# Minibinder variants against a Bacteroidota DUF306 protein

The target was a DUF306 domain-containing protein from Bacteroidota, possibly a single domain of the full protein.

Target sequence: MSFAPQKEIYSLKRKWMLVEFQGFTKEELIQKKAYLDLTHFEKGGGAKMGCNSIFFSVKLKNNHRIHFSGVGSTMMYCDGNMKLEENFGKLLPTITKYQVKGHFLTLKNKNGQTMKFVAEDWD

The site lay mostly on target strands and adjoining loops. It was rich in glycine and serine, whose small size can leave backbone accessible, and also offered nonpolar phenylalanine and methionine side chains.

Starting minibinder, 67 residues: QNESYLQEFMVEVEGKPYYFRINVKEFTEPLVEFPVDIFLEQFPHLKKKKGFLLKFFRKILKIFKKQ

Here is the predicted structure of the unmutated complex.
């Protein structure tokens, strides 16, 4: 078990819809139903950024640290622009910090690059 | 990003190739079963081949596991 507070662990174990990442428009992110699934992160995490399925390990550490490793994916050619899933897969292993505020998740690396999500089950 | 550890794999199932890639530097236990489950979500017609896919992913882990 990590040093993260128990309340914060429960709030992290959700399916997270991507709403802000690099220069991708919100319209594209919504159309692709881009998500990060951390509901069972201790067994593994998944993501889908439009087409291919992405999988990885997740480790939590104290002081809101997080590490994604073993990042892999299926390799299908898919209609449309595949840059979202390519860039997501490249950035994910560089993430070092997380912040959960209510129904919002922010992931950040040491270079200040971020990904922002909203919980799928937010009413 | 350390792209030199991003390896591409092909597994042939029922005569058809399926391609995937993994960062093998950090591909460690216990994660063989979950990647197979994610793979099967992408290709649900292969669900009855889960045992074969598990063996394949475990072989990858053994090849690249730190010794």
């Amino acid at each position: 078990m990590s040093f993260a507070p128990q309340k914060e662990i429960y709030s992290l174990k959700r399916k997270w819809m991507l709403v802000e990442f690099q220069g991708f428009t919100k319209e594209e992110l919504i159309q692709k139903k881009a998500y990060l699934d951390l509901t069972h992160f201790e067994k593994g995490g998944g993501a889908k950024m439009g087409c291919n399925s992405i999988f990885f390990s997740v480790k939590l550490k104290n002081n809101h640290r997080i590490h994604f490793s073993g990042v892999g994916s299926t390799m299908m050619y898919c209609d449309g622009n595949m840059k979202l899933e390519e860039n997501f897969g490249k950035l994910l292993p560089t993430i070092t910090k997380y912040q959960v505020k209510g129904h919002f998740l922010t992931l950040k690396n040491k270079n200040g690059q971020t990904m922002k999500f909203v919980a799928e089950d937010w009413d | 990003q350390n792209e030199s550890y991003l390896q591409e794999f092909m597994v042939e199932v029922e005569g058809k190739p399926y391609y995937f890639r993994i960062n093998v530097k950090e591909f460690t236990e216990p994660l063989v079963e979950f990647p197979v489950d994610i793979f099967l979500e992408q290709f649900p017609h292969l669900k009855k081949k889960k045992g074969f896919l598990l063996k394949f992913f475990r072989k990858i882990l053994k090849i690249f596991k730190k010794q």

The binder's second strand paired with the target backbone at V71, S73 and M75, while its first helix lay across target K43 to G45, S53 and F55. Structures and outcomes were computed rather than measured, so every verdict on binding is a prediction from a modeled interface. Each trial mutated the current lead, initially the starting design.

## Trial 1: F27->H/Q42->Y

Binder F27, in a loop, only grazed target G70. Binder Q42, on the first helix, hydrogen-bonded to the backbone of target C51 and S53 and to the S53 and T74 side chains, also touching N52 and M76. The double mutant scored far below the current lead and could not be placed reliably. Tyrosine probably could not reproduce the glutamine amide's bonds, although neither mutation was tested alone.

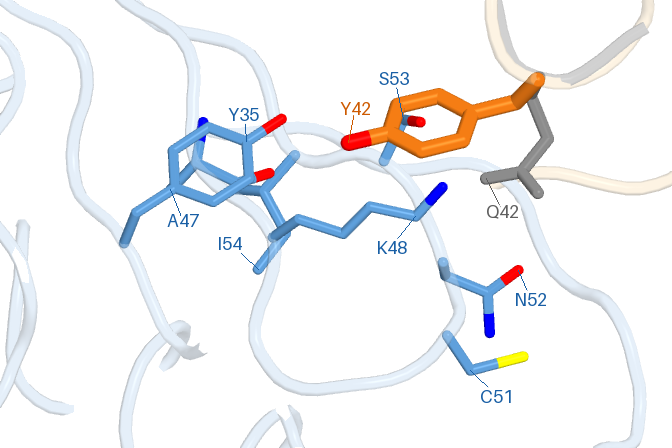
Q42->Y laid onto the earlier pose, with the old side chain gray, the new one orange and target residues, including C51, N52 and S53, blue. Only one of the repeated predictions is pictured each time, with dashes for its possible hydrogen bonds; only those that persist from model to model count as bonds in the text.

## Trial 2: F20->Y/R21->V

On the binder's second strand, F20 lightly touched target S73, T74 and M75. Its neighbor R21 paired backbones with target S73, also bonded to that serine, and leaned against M75. The result was a large predicted loss, with no trustworthy bound arrangement. Valine lacks arginine's reach and polar tip, but the hydroxyl added at position 20 could equally have been responsible.

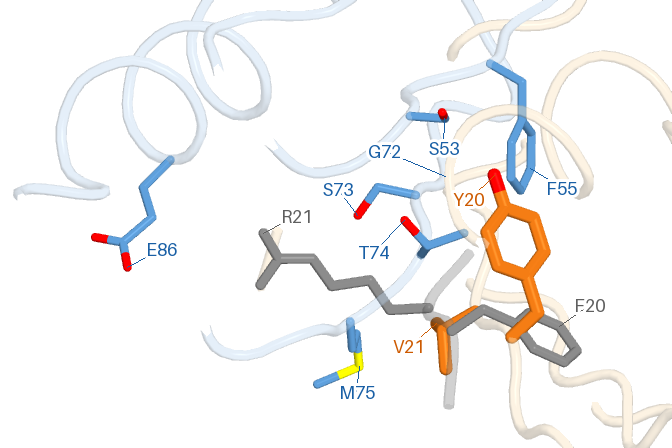
F20->Y/R21->V superimposed on the earlier pose, near target F55, S73, M75 and E86.

## Trial 3: F34->D

Aspartate replaced binder F34, a first-helix residue resting against target K43, G44 and G45. This mutation was predicted to impair binding, and the binder's placement became uncertain. A carboxylate is costly to strip of water and cannot donate hydrogen bonds, so it may have suited this glycine-rich patch poorly, even with a lysine nearby.

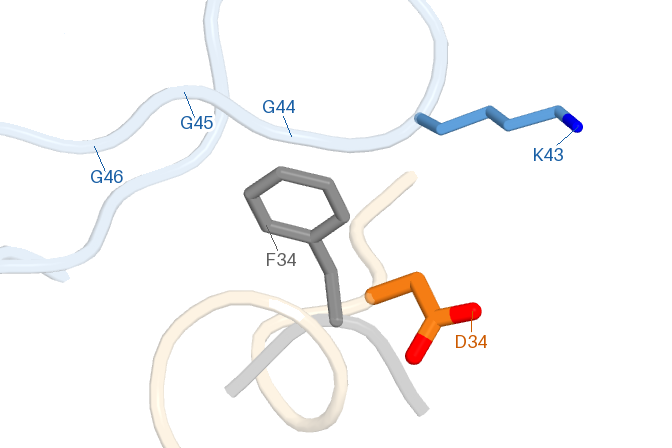
F34->D beside target K43, G44, G45 and G46.

## Trial 4: Y19->Q/I22->V

Both mutations fell on the binder's second strand, where Y19 paired with the backbone of target M75 and I22 lay against target F55. The variant was a poorer predicted binder. Q19 kept the backbone bond and also rested on M75, while V22 still reached F55. The contacts therefore did not explain the loss, and neither mutation could be singled out.

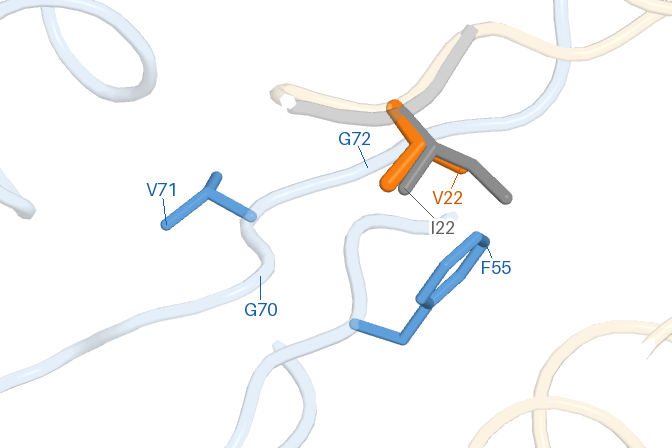
I22->V with target F55, G70, V71 and G72.

## Trial 5: F20->V/Q42->H

Binder F20, which skimmed target S73 to M75, became valine. Binder Q42, hydrogen-bonded to target C51, S53 and T74, became histidine. Together they were predicted to impair binding severely, and no dependable complex emerged. Histidine can form hydrogen bonds, but its rigid ring may have misdirected them. Removing the aromatic ring at position 20 may also have contributed.

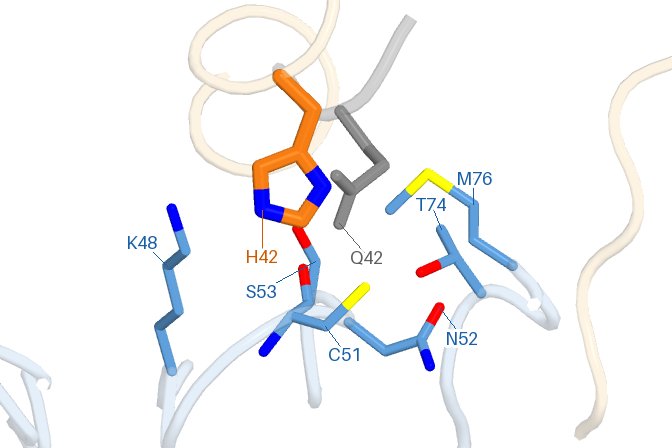
Q42->H among target C51, N52, S53, T74 and M76.

## Trial 6: F20->Y

This mutation added only a hydroxyl to binder F20, whose contact with target S73, T74 and M75 was marginal. The variant scored far below the current lead and had no well-defined position on the target. Tyrosine alone was thus enough for a loss like that in trial 2. The sparse contacts did not explain this sensitivity, though the ring may have occupied a tight, nonpolar space that supported the binder's strand.

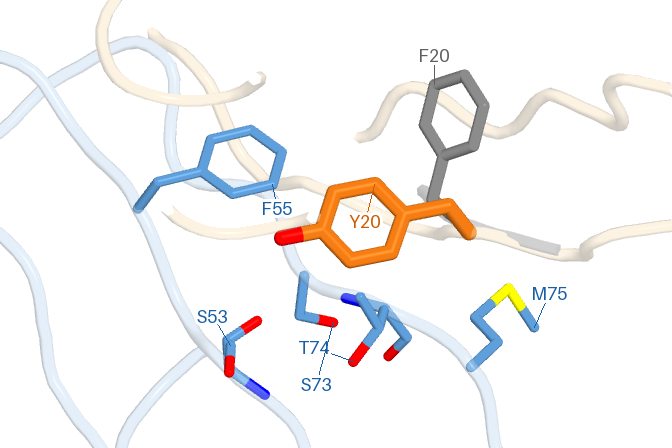
F20->Y overlaid on the earlier pose, with target S53, F55 and S73 to M75.

## Trial 7: E26->R

Binder E26, a loop residue hydrogen-bonded to target H67, had its charge reversed. A predicted loss followed, and the model left the binding mode unresolved. Glutamate can accept a hydrogen bond from histidine, whereas arginine is a longer, positively charged donor that plausibly fitted this edge of the site less well.

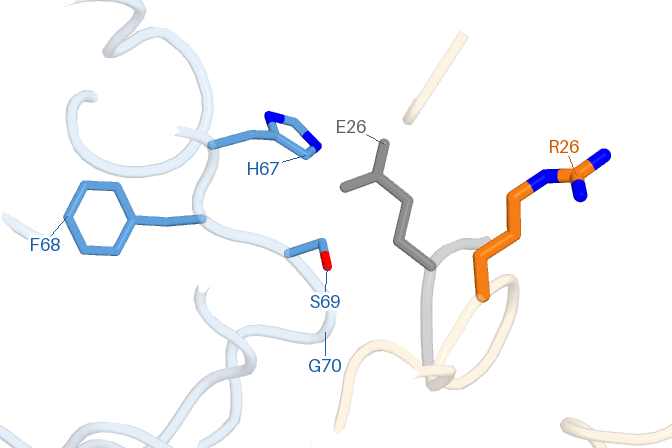
E26->R next to target H67, F68, S69 and G70.

## Trial 8: F20->M

Flexible methionine took the place of binder F20, which brushed the target strand around T74. This made a much poorer predicted binder, without a reliable placement. Since methionine is also nonpolar, hydrophobicity alone seemed insufficient here. The flat, rigid shape of phenylalanine probably mattered too.

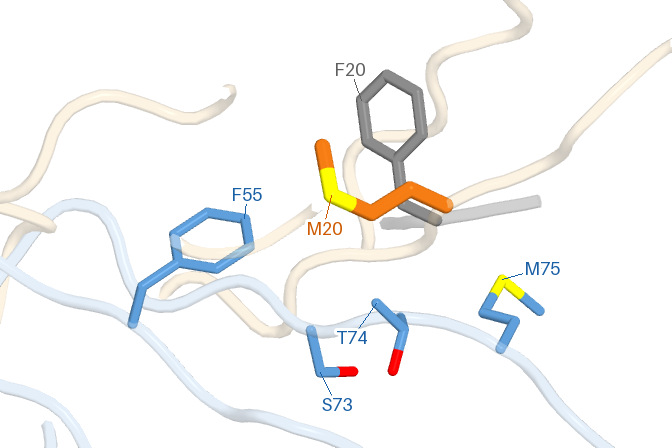
F20->M set onto the earlier pose, beside target F55, S73, T74 and M75.

## Trial 9: R21->N/E26->N

Asparagine replaced both binder R21, which engaged target S73 and M75, and binder E26, which bonded to target H67. The predicted loss was large, and new contacts could not be assigned with confidence. Both side chains became shorter and uncharged, and asparagine is a poor strand former. Lost reach or a less stable strand might explain the result, but the two mutations were not separated.

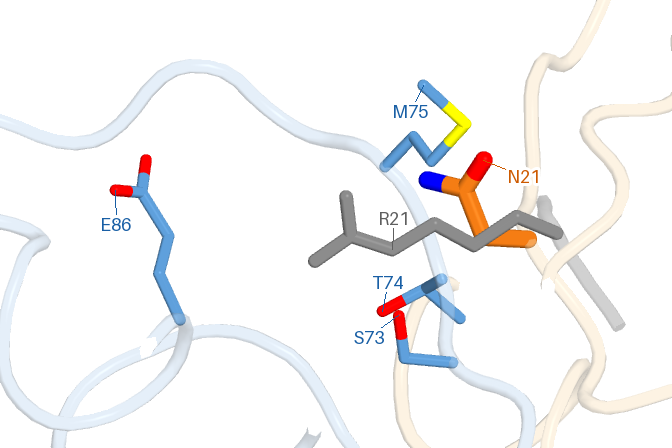
R21->N laid onto the earlier pose, near target S73, T74, M75 and E86.

## Trial 10: E26->L/F43->I

Two binder loop residues changed: E26, the partner of target H67, and F43, which sat against target T74 and M76. The pair scored far below the current lead, with no convincing docked structure. Leucine's side chain cannot hydrogen-bond, and branched isoleucine lacks a broad aromatic face, so either mutation could have removed a useful interaction.

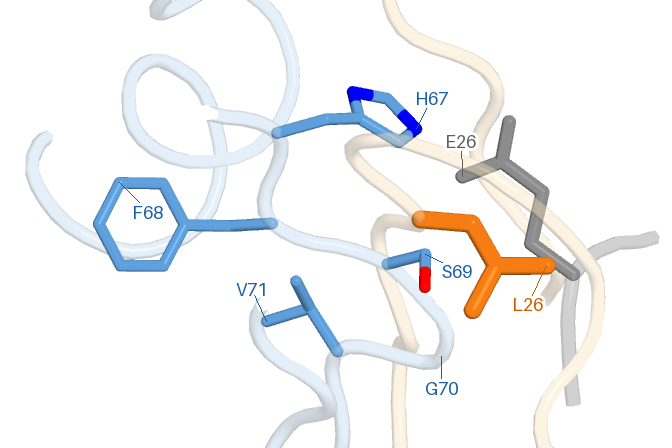
E26->L superimposed on the earlier pose, alongside target H67 to V71.

## Trial 11: F34->N

Asparagine replaced binder F34, the helix residue lying against target K43, G44 and G45. The mutation was predicted to improve binding greatly, and this variant became the current lead, carrying N34 forward.

N34 stayed against target G44 and formed hydrogen bonds to the backbone of G45 and F56. The patch apparently favored a partner for its backbone over a nonpolar cover. Aspartate, which scored below phenylalanine in trial 3, is nearly the same size as asparagine. The likely difference was that the amide is neutral and can donate hydrogen bonds as well as accept them.

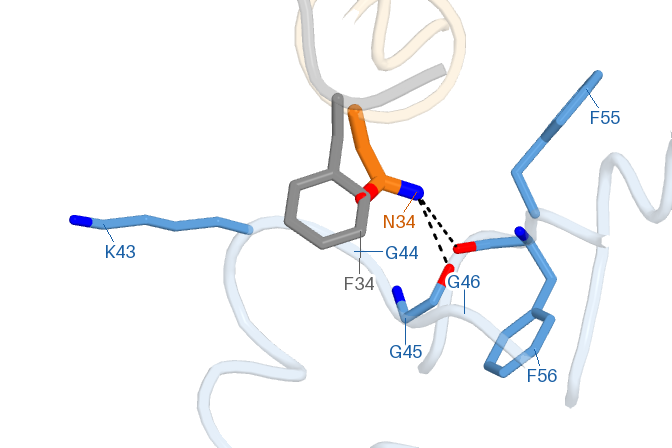
F34->N with target K43 to G46, F55 and F56.

## Trial 12: Y19->F/F20->R

In the current lead, binder Y19 both paired with and rested on target M75, while binder F20 made only glancing contact with S73 to M75. The double mutant was a far poorer predicted binder, and its orientation was uncertain. Given the earlier results at position 20, putting a charge there seemed a likelier cause than removing the Y19 hydroxyl, though this trial could not distinguish them.

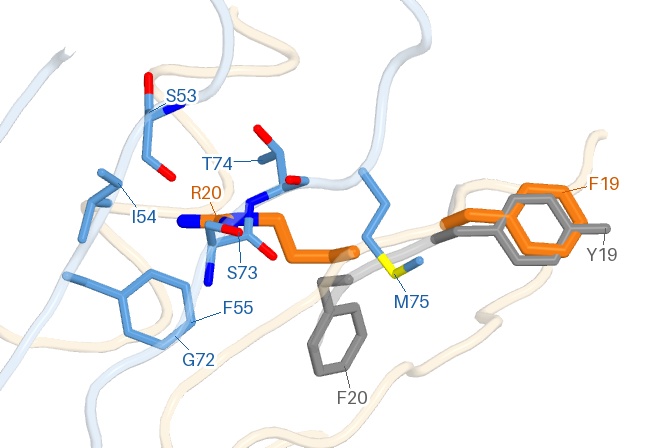
Y19->F/F20->R overlaid on the earlier pose, near target S53 to F55 and G72 to M75.

## Trial 13: F43->Y

Binder F43, whose ring met target T74 and M76, received a hydroxyl. This was predicted to impair binding sharply, and no reliable complex was obtained. Because the ring was retained, the added group probably either crowded its neighbors or was buried without a hydrogen-bond partner.

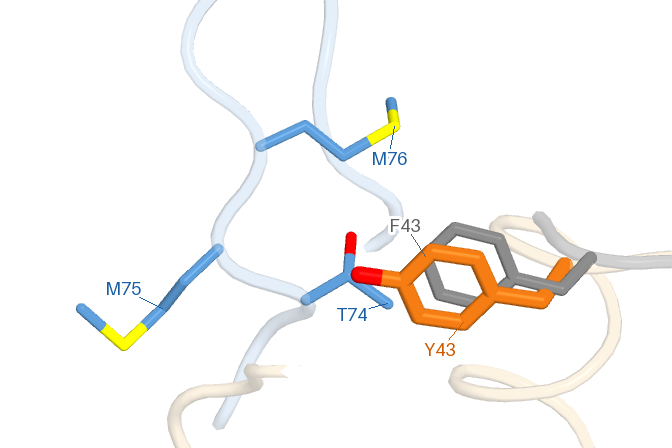
F43->Y placed on the earlier pose, beside target T74, M75 and M76.

## Trial 14: I22->F/F43->L

Binder I22, in contact with target F55, grew to phenylalanine, while binder F43, against target T74 and M76, shrank to leucine. The outcome was a large predicted loss, with the interface poorly defined. A ring at position 22 may have crowded F55, or leucine may have covered M76 inadequately. Keeping both positions nonpolar was not enough.

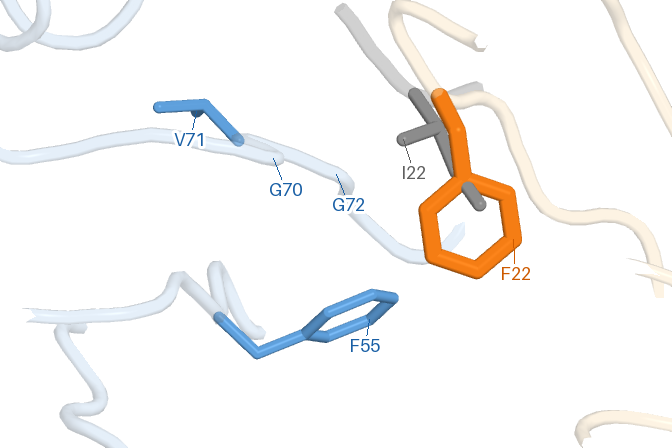
I22->F near target F55, G70, V71 and G72.

## Trial 15: R21->S/N23->L

Binder R21 and N23 paired with the target backbone at S73 and V71, respectively, and R21 also lay along M75. The variant scored far below the current lead and lacked a credible bound position. Serine and leucine can both make backbone bonds, so the cause may have been lost coverage of M75 or a poor side-chain fit at position 23. Neither effect was isolated.

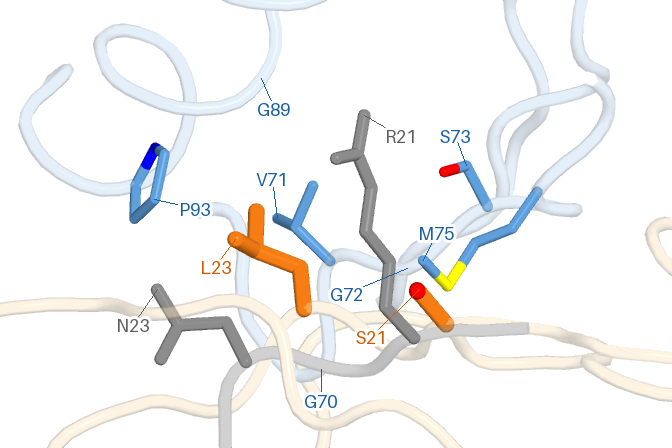
R21->S/N23->L laid onto the earlier pose, with target G70 to S73 and M75.

## Trial 16: Y19->N/Q42->W

Binder Y19, the strand partner of target M75, became asparagine. Binder Q42, which hydrogen-bonded to target S53 and T74 and touched M76, became tryptophan. Predicted binding fell steeply, and the model could not settle on a placement. The bulky indole probably disrupted the glutamine's polar contacts, although asparagine might also have weakened the strand.

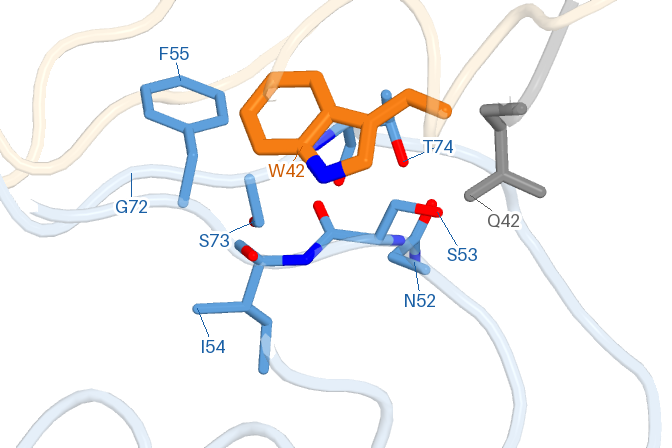
Q42->W superimposed on the earlier pose, among target N52 to F55 and G72 to T74.

## Trial 17: Y19->L/P35->M

Leucine replaced binder Y19, which paired with and leaned on target M75. Methionine replaced binder P35, a first-helix residue against target F55. The pair gave a predicted gain and became the current lead.

L19 kept the backbone bond to M75 but not the packing, and M35 still met F55. Elsewhere, binder F20 gained contact with target F55, binder N23 settled against target G70, and binder E26 bonded to the G70 backbone. In exchange, binder I22 and L31 lost contact with target F55 and S57, respectively, and N23 lost its backbone bond to target V71. Replacing proline may have relaxed the helix and let the interface resettle, but neither mutation could be credited alone.

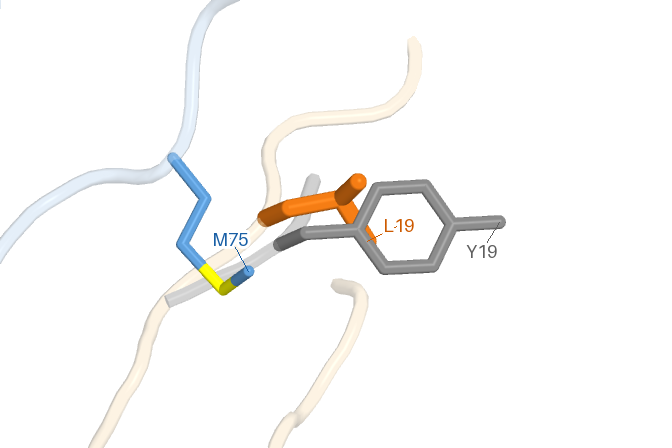
Y19->L beside target M75.

## The best design

The best variant combined Y19->L/F34->N/P35->M. It scored far above the starting design, and its interface was modeled with confidence.

Final sequence: QNESYLQEFMVEVEGKPYLFRINVKEFTEPLVENMVDIFLEQFPHLKKKKGFLLKFFRKILKIFKKQ

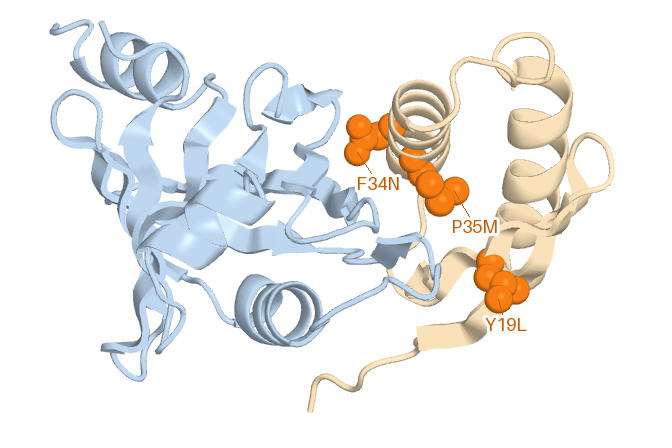
The whole final complex, with the target pale blue, the binder pale orange and the side chains from Y19->L/F34->N/P35->M as orange spheres.

## What the target wants from a binder

The predictions favored a binder strand paired with the target backbone, with L19 opposite target M75 and R21 opposite S73, and with binder E8 and R21 covering M75. They also favored neutral amides on the first helix. Binder N34, bonded to the backbone of target G45 and F56, gave the only gain traced to a single mutation. Binder Q42 bonded to target C51 and S53, and every ring tried there accompanied a large predicted loss, always alongside another mutation.

Nonpolar side chains completed the modeled interface. Binder F20, L31, M35 and I38 gathered around target F55, and binder F43 covered target M76. Phenylalanine was preferred at both 20 and 43, where even an added hydroxyl was costly. At the edge, the predictions favored keeping binder E26, near target S69 and G70.

Single mutations argued against tyrosine or methionine at binder position 20, arginine at 26, aspartate at 34 and tyrosine at 43. Paired mutations suggested, less firmly, avoiding shorter side chains at 21 and size changes at 22.